Student: The binder covers a largely helical surface of the 5'-deoxynucleotidase HDDC2, with nonpolar side chains bordered by charged ones.

The target sequence: MAAGGGVGLLAFLRLLGQLKRVPRTGWVYRNVANPESVSDHMYRMAMMALVTEDKNLNKDRCLRLALVHDMAECIVGDIAPADNIPKEEKHRREKEYENQSTAEAKFVKQLDQCEMILQAFEYEELENTPGRLQDFFDSTAGKFVHPEILQLVSLINRERKKRTAATSHPLP

The starting 64-residue minibinder: SDREKVKEAMELLIAAYKFFKKIDGEIDPDLIDIFREQAERLKEYVKKYGLDDLYEEFIDLLNN

Co-folded model of the target and the binder:
């Protein structure tokens, strides 16, 4: 056992390294062949926050929120079943949180959902299974309000429809 | 083991909070809220695996 109290820098970095090795539970549950790690998800969210053109958002704040938002939950996700809270109570809790959250916190929650559907589309593309992960897209209904994210979601959906159209016209 | 995963998650949260507080001095309230949400999700597993002392340490940090 290491001497001294608390977690030192090396121990912290080793714990943080777990995020690189824990596959995200949603993809594992759906039998995605090579699921991304928690850190892969968080990294792209952080980059999405950095490139926002919204001058009213504090980018440093968004970046920190993105990098922390799922630290622990993603690590234990494969041993913790899906949220057991009834849908009405879960919806009520989300609504109460949104009413108290800053613009940055609300934006980062939308980035999380947008990054997820982008990743879902990329898995459908990689595995040549158009529409297989539709339930992830359905789960985001009504969650996007920020104009940049709405536009990005529209672009993702457009690319996804191009893929479906391409696979529906195969030539022997 | 599952217990080790829950313990590591708690240790990660505690370490992250301590480093951010050391760097920033005063933690952004939005960030504190995120830390609380993650702790709350872990609470039932903390009880299941006997990690209550670690959880209470973290809650004390968030409250002070």
């Amino acid at each position: 056992m290491a001497a001294g109290g608390g977690v030192g820098l090396l121990a912290f970095l080793r714990l943080l390294g777990q995020l690189k090795r824990v596959p995200r539970t949603g993809w594992v549950y759906r039998n995605v062949a090579n699921p991304e790690s928690v850190s892969d998800h968080m990294y792209r969210m952080a980059m999405m926050a950095l490139v926002t053109e919204d001058k009213n958002l504090n980018k440093d704040r968004c970046l920190r929120l993105a990098l922390v938002h799922d630290m622990a939950e993603c690590i234990v996700g494969d041993i913790a079943p899906a949220d057991n809270i009834p849908k009405e109570e879960k919806h009520r809790r989300e609504k109460e949180y949104e009413n108290q959250s800053t613009a940055e916190a609300k934006f980062v929650k939308q980035l999380d959902q947008c990054e997820m559907i982008l990743q879902a589309f990329e898995y459908e593309e990689l595995e040549n299974t158009p529409g297989r992960l539709q339930d992830f897209f359905d789960s985001t209904a009504g969650k996007f309000v920020h104009p940049e994210i709405l536009q990005l979601v529209s672009l993702i959906n457009r690319e996804r429809k191009k893929r479906t159209a391409a696979t529906s016209h195969p030539l022997p | 083991s599952d217990r080790e995963k829950v313990k590591e998650a708690m240790e990660l949260l505690i370490a992250a909070y301590k480093f951010f507080k050391k760097i920033d001095g005063e933690i952004d309230p939005d960030l504190i809220d995120i830390f609380r949400e993650q702790a709350e999700r872990l609470k039932e597993y903390v009880k299941k695996y006997g990690l209550d002392d670690l959880y209470e340490e973290f809650i004390d940090l968030l409250n002070n």

How should I read the outcomes?

Tutor: Every structure here, and every gain, loss or tie, is a computational estimate rather than a measurement. Each mutant carries swaps in the binder and is compared with the current lead, initially the starting design.

Student: What do A16V and I34H do?

Tutor: The modelled interaction stays about the same. In helix 1, V16 touches target F12 and M71, as alanine does. In helix 2, H34 trades packing on target H69 for a hydrogen bond to the V68 backbone.

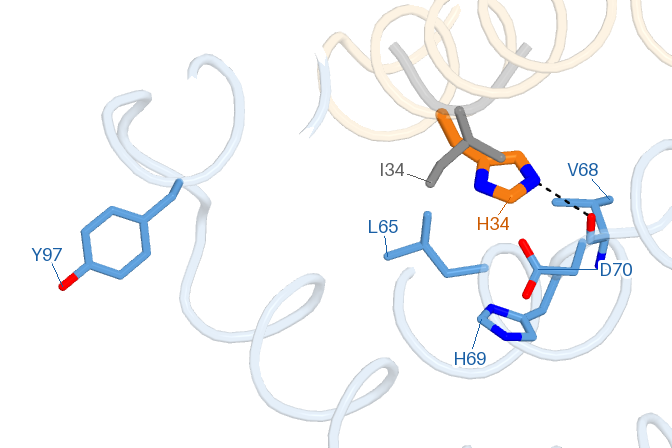
I34H beside target L65, V68 and H69, with the old side chain gray, the new one orange and target residues blue. The close-ups each come from a single predicted structure, whose polar contacts are dashed; the text follows the consensus of the predictions, so the two can differ.

Student: And D33E with E37D?

Tutor: Predicted binding hardly changes. Position 33 has little contact either way. The shorter D37 loses target Y97 and the salt bridge to K109, which suggests those contacts are dispensable.

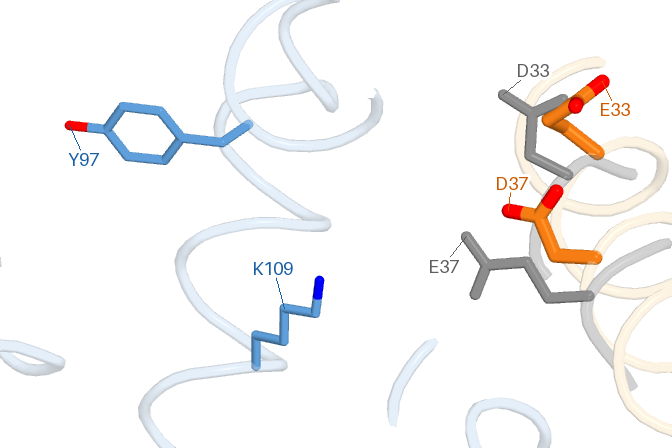
E37D and D33E with target Y97 and K109.

Student: What about E8A and F35L?

Tutor: Again the modelled interaction holds level. A8 largely withdraws from target L15, and L35 leaves target V68, only grazing M71. Smaller side chains seem tolerable here.

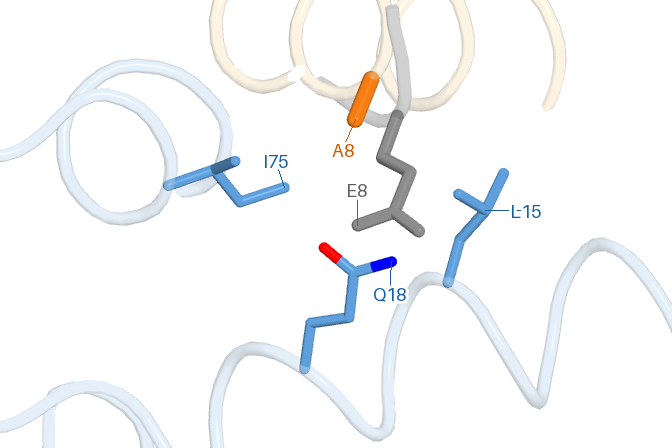
E8A with target L15, Q18 and I75.

Student: Suppose F35L comes with D2I?

Tutor: The predicted strength is much the same. L35 again leaves target V68, and I2, near the binder's tip, loses aspartate's contact with target I79.

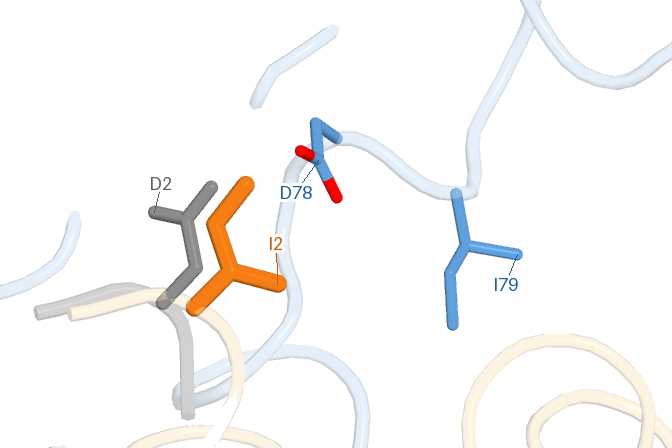
D2I with target D78 and I79.

Student: How do A15E, F19Y, I34A and F35R fare?

Tutor: The modelled interaction gets weaker. E15 loses target F12, Y19 leaves G8 and L9, A34 leaves L65, V68 and H69 for Y97, and R35 finds no stable partner. Making nonpolar contacts polar or smaller probably hurts, though no single swap can be blamed.

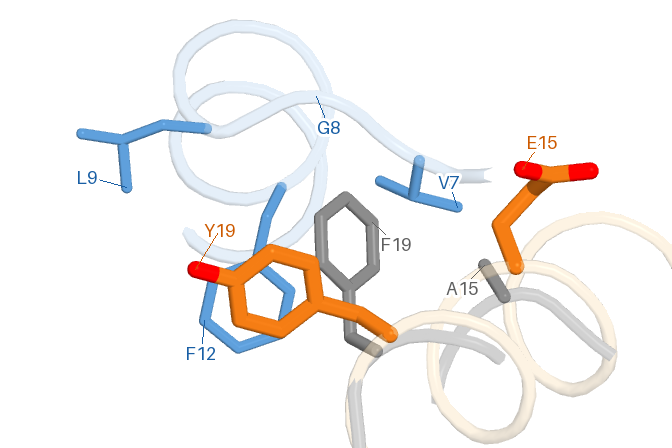
F19Y and A15E with target V7, G8, L9 and F12, the old binder laid onto the new pose.

Student: What happens with E11R, F20L, D30E and Y45S?

Tutor: Computed binding is essentially unchanged. Position 11 still only brushes target L15, while L20 and S45 mostly give up the aromatic packing on target V68 and on A80 and P81, respectively. E30 keeps aspartate's contact with target L65 and its hydrogen bond to T102.

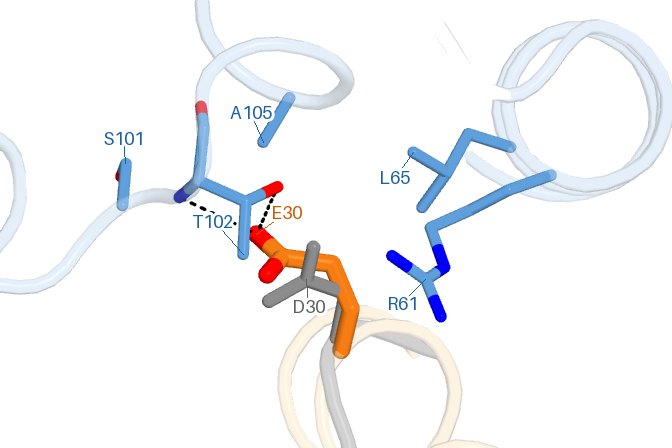
D30E with target R61, L65 and T102.

Student: And D2E, A9F, F19D and D28I?

Tutor: The modelled interaction gets far weaker, and no reliable pose emerges. In the current lead, A9 sits against target A72 and I75, F19 covers G8, L9 and F12, and the loop residue D28 pairs with R61. Crowding, a charge on a greasy patch and a lost salt bridge could all contribute.

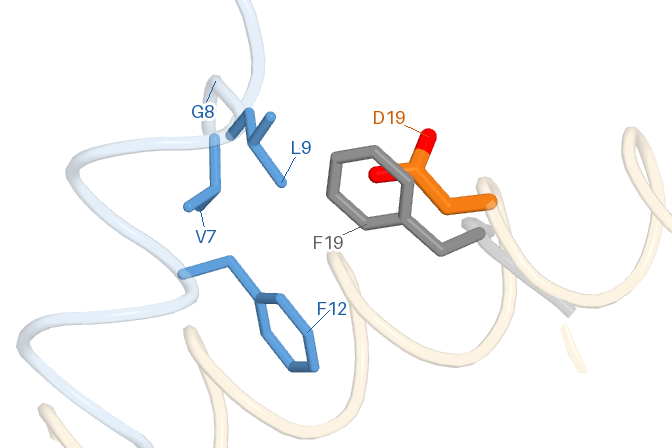
F19D with target G8, L9 and F12, the mutant laid onto the earlier design's pose.

Student: What about F20L with D30V?

Tutor: This pair makes the modelled interaction stronger and becomes the current lead. L20 only skims target R64 and V68. V30 gives up the hydrogen bond to target T102 but packs against R61, L65 and T102, and removes a negative charge near target E104. Since F20L also appears in a neutral mutant, valine is the likelier contributor, though it is never tested alone.

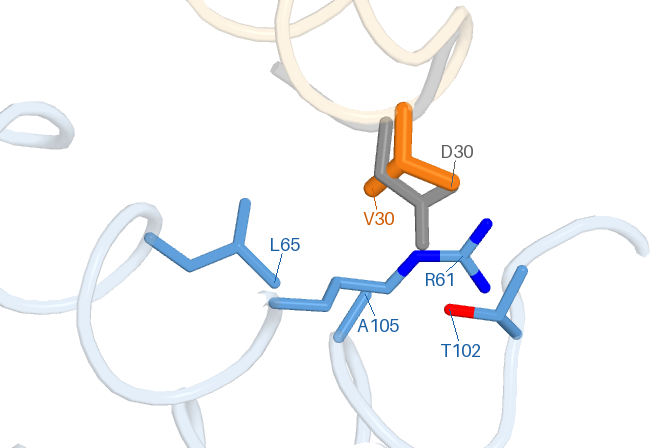
D30V with target R61, L65 and T102.

Student: What comes of A16F and Q38I?

Tutor: Predicted binding gets weaker. F16 adds contact with target V68, but I38, resting on target A72 and V76, cannot make glutamine's hydrogen bonds to the backbone of V68, M71 and A72. Losing that polar anchor plausibly outweighs the extra packing.

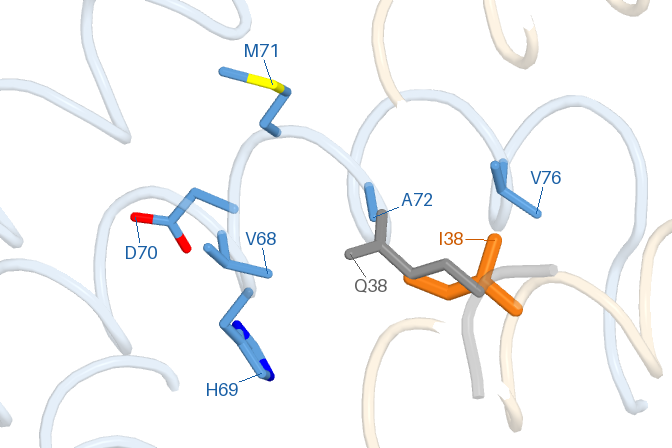
Q38I with target V68, M71, A72 and V76.

Student: And A15L with Y45L?

Tutor: The modelled interaction grows stronger, so both swaps join the current lead. Binder L15 lies on target A11 and F12, where alanine touches V7 and F12. L45 exchanges target I79 and A80, including a backbone hydrogen bond, for V76. Leucine may fit either nonpolar patch better.

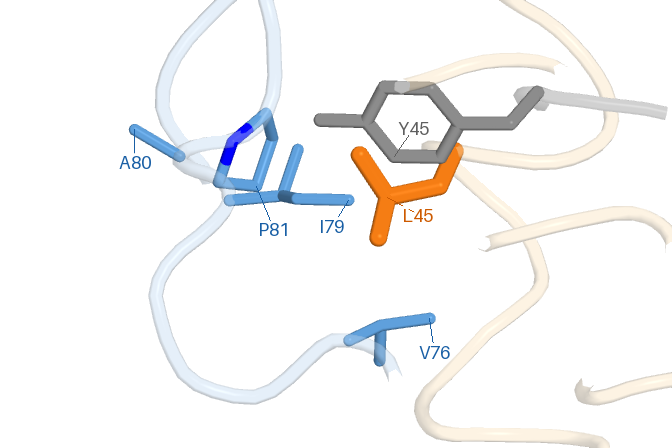
Y45L with target V76, I79, A80 and P81.

Student: How about L13H, L15H, D28S and I34V?

Tutor: They leave the modelled interaction much weaker. H13 meets target M71 and A72, and H15 meets target V7, F12 and L15, putting polar rings on surfaces that probably prefer leucine. S28 also loses the salt bridge to target R61, and V34 loses Y97.

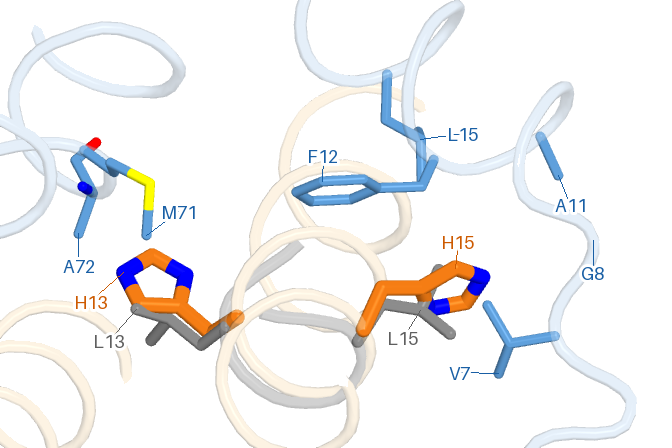
L15H and L13H with target F12, L15, M71 and A72.

Student: What do A9E, E11A, D28N and E37R give?

Tutor: Far weaker predicted binding, with no trustworthy pose. E9 would put a charge against target A72 and I75, and N28 cannot keep the salt bridge to R61. Those seem likelier causes than A11, which removes a hydrogen bond to target M1, or R37, at a position scarcely touching Y97.

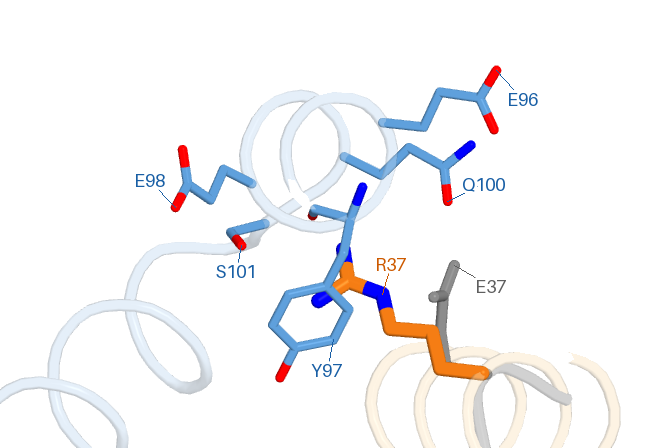
E37R with target E96, Y97 and E98, the mutant laid onto the earlier design's pose.

Student: And D2E, L13G, L20R and E57Q?

Tutor: The modelled interaction becomes much weaker, and the binder's placement is again uncertain. G13 would remove the packing on target A72 and might loosen helix 1, while R20 would bring positive charge near target R64. Positions 2 and 57 lie at the periphery, near target I79 and M1.

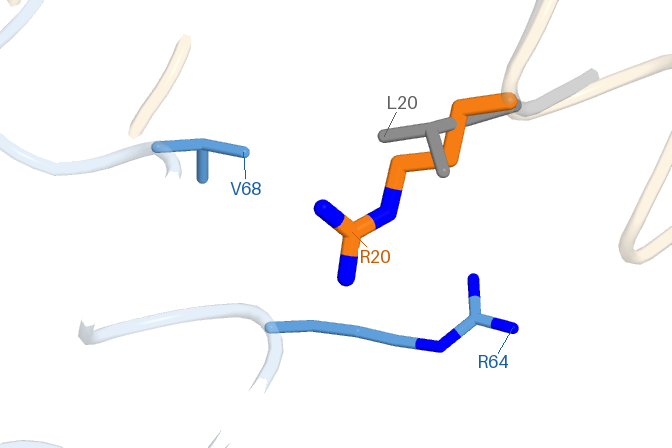
L20R with target R64 and V68, the mutant laid onto the earlier design's pose.

Student: What about E11M and K48R?

Tutor: Computed binding barely moves, so the current lead stays. M11 loses the hydrogen bond to target M1, while R48 gains one to the A80 backbone and touches A82. These edge contacts may cancel or simply matter little.

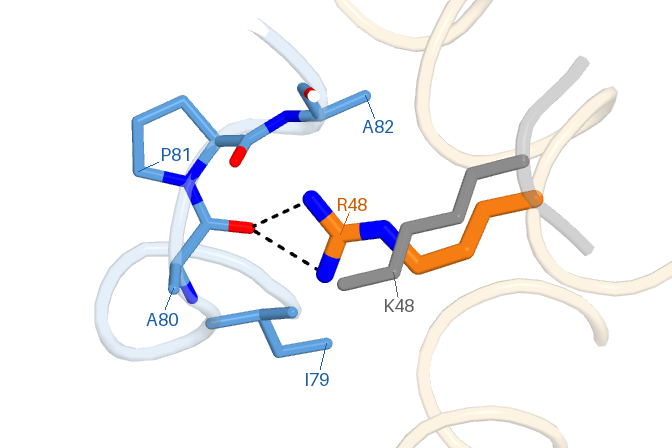
K48R with target A80, P81 and A82.

Student: How do E8W, A16I, D24E and Q38L turn out?

Tutor: The modelled interaction gets far weaker, and the pose shifts. W8 trades target L15 for a hydrogen bond to Q18, I16 moves from F12 to target L15 and M71, and E24 keeps the salt bridge to R64. L38, like isoleucine there, loses the backbone hydrogen bonds, again suggesting that glutamine matters.

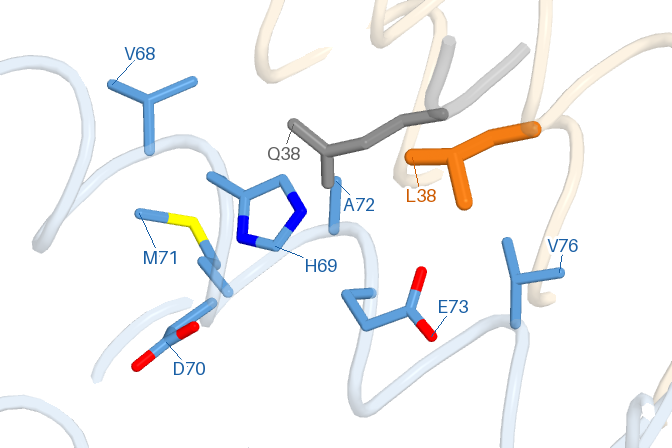
Q38L with target V68, H69, M71 and A72.

Student: And L31I with I34E?

Tutor: The predicted interaction is stronger, and this mutant takes over as the current lead. I31 touches target R64 and L65, just as leucine does. E34 keeps target L65, loses H69 and Y97, and sits near the like-charged D70. These contacts do not explain the gain.

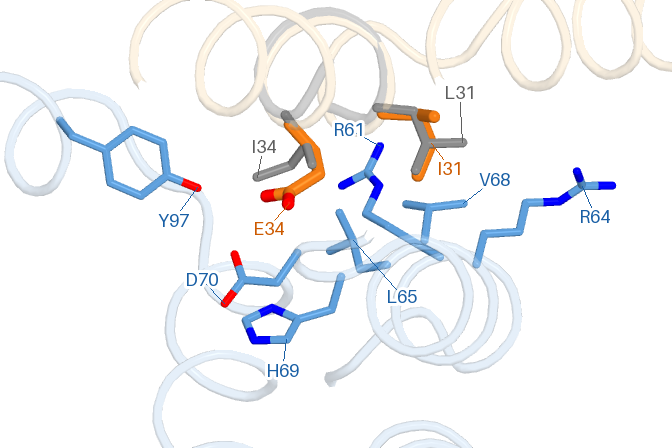
I34E and L31I with target R64, L65, H69 and D70.

Student: What happens with D2P, E8D, A16G and Y17H?

Tutor: The modelled interaction gets stronger, and the current lead takes on these swaps. Positions 2 and 17 have no lasting contact before or after, D8 keeps target L15 and Q18, and G16 nearly loses F12. Binder K5 and V6 now reach target V76, so helix 1 may settle differently, but the cause is unclear.

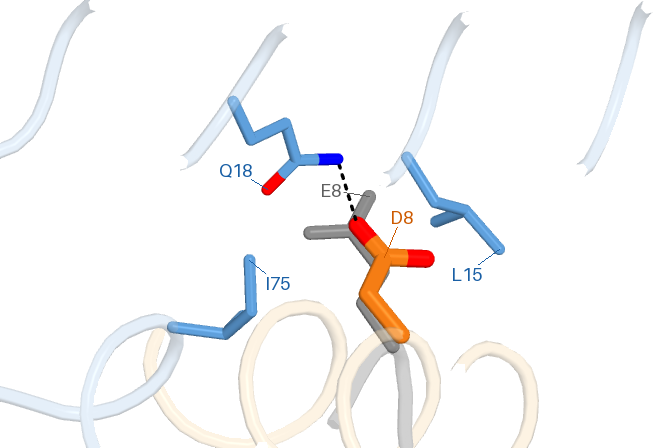
E8D with target L15, Q18 and I75.

Student: What about V6F, L13A, I31V and E57A?

Tutor: Predicted binding becomes far weaker. F6 still touches target V76, and position 57 has little contact to lose. A13, however, scarcely reaches target A72, and V31 loses L65, so thinner nonpolar packing is a plausible cause.

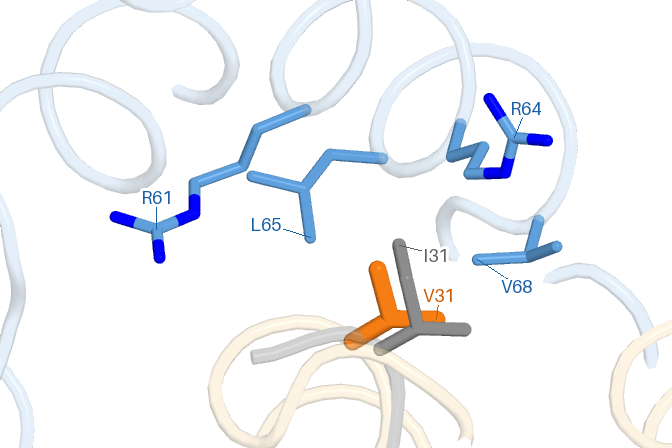
I31V with target R61, R64, L65 and V68.

Student: Which design comes out best overall?

Tutor: The one carrying F20L, D30V, A15L, Y45L, L31I, I34E, D2P, E8D, A16G and Y17H. Its modelled interaction is far stronger than the starting design's, and its interface is confidently predicted.

Its sequence: SPREKVKDAMELLILGHKFLKKIDGEIDPVIIDEFREQAERLKELVKKYGLDDLYEEFIDLLNN

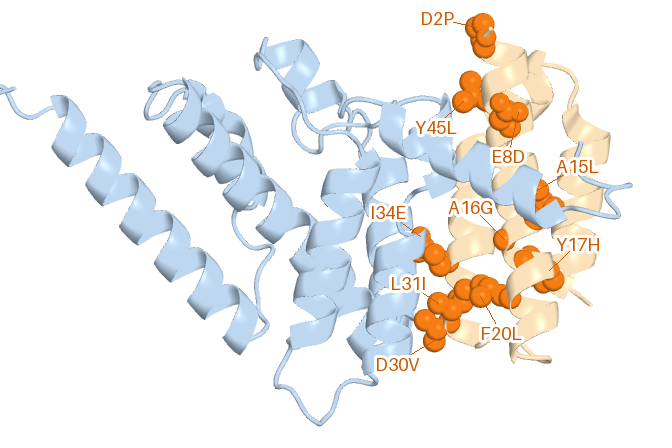
The whole final complex, target pale blue and binder pale orange, with side chains that differ from the start as orange spheres.

Student: So what does this target want from a binder?

Tutor: The predictions favor a nonpolar face on helix 1: a small A9 and L13 against target A72, L12 among target F12, L16, M71 and I75, and binder L15 and F19 around target F12. On helix 2, they favor V30 and I31 against target L65, with Q38 hydrogen bonding to the backbone of target V68, M71 and A72. Acidic side chains at binder positions 24 and 28 pair with target R64 and R61. Positions 11, 34 and 48 look more forgiving.

The predictions argue against bulk or charge at 9, polar or smaller residues at 13, polar ones at 15 and 19, losing the acid at 28, and a nonpolar replacement for Q38. Because the swaps always come in groups, each of these preferences remains an inference.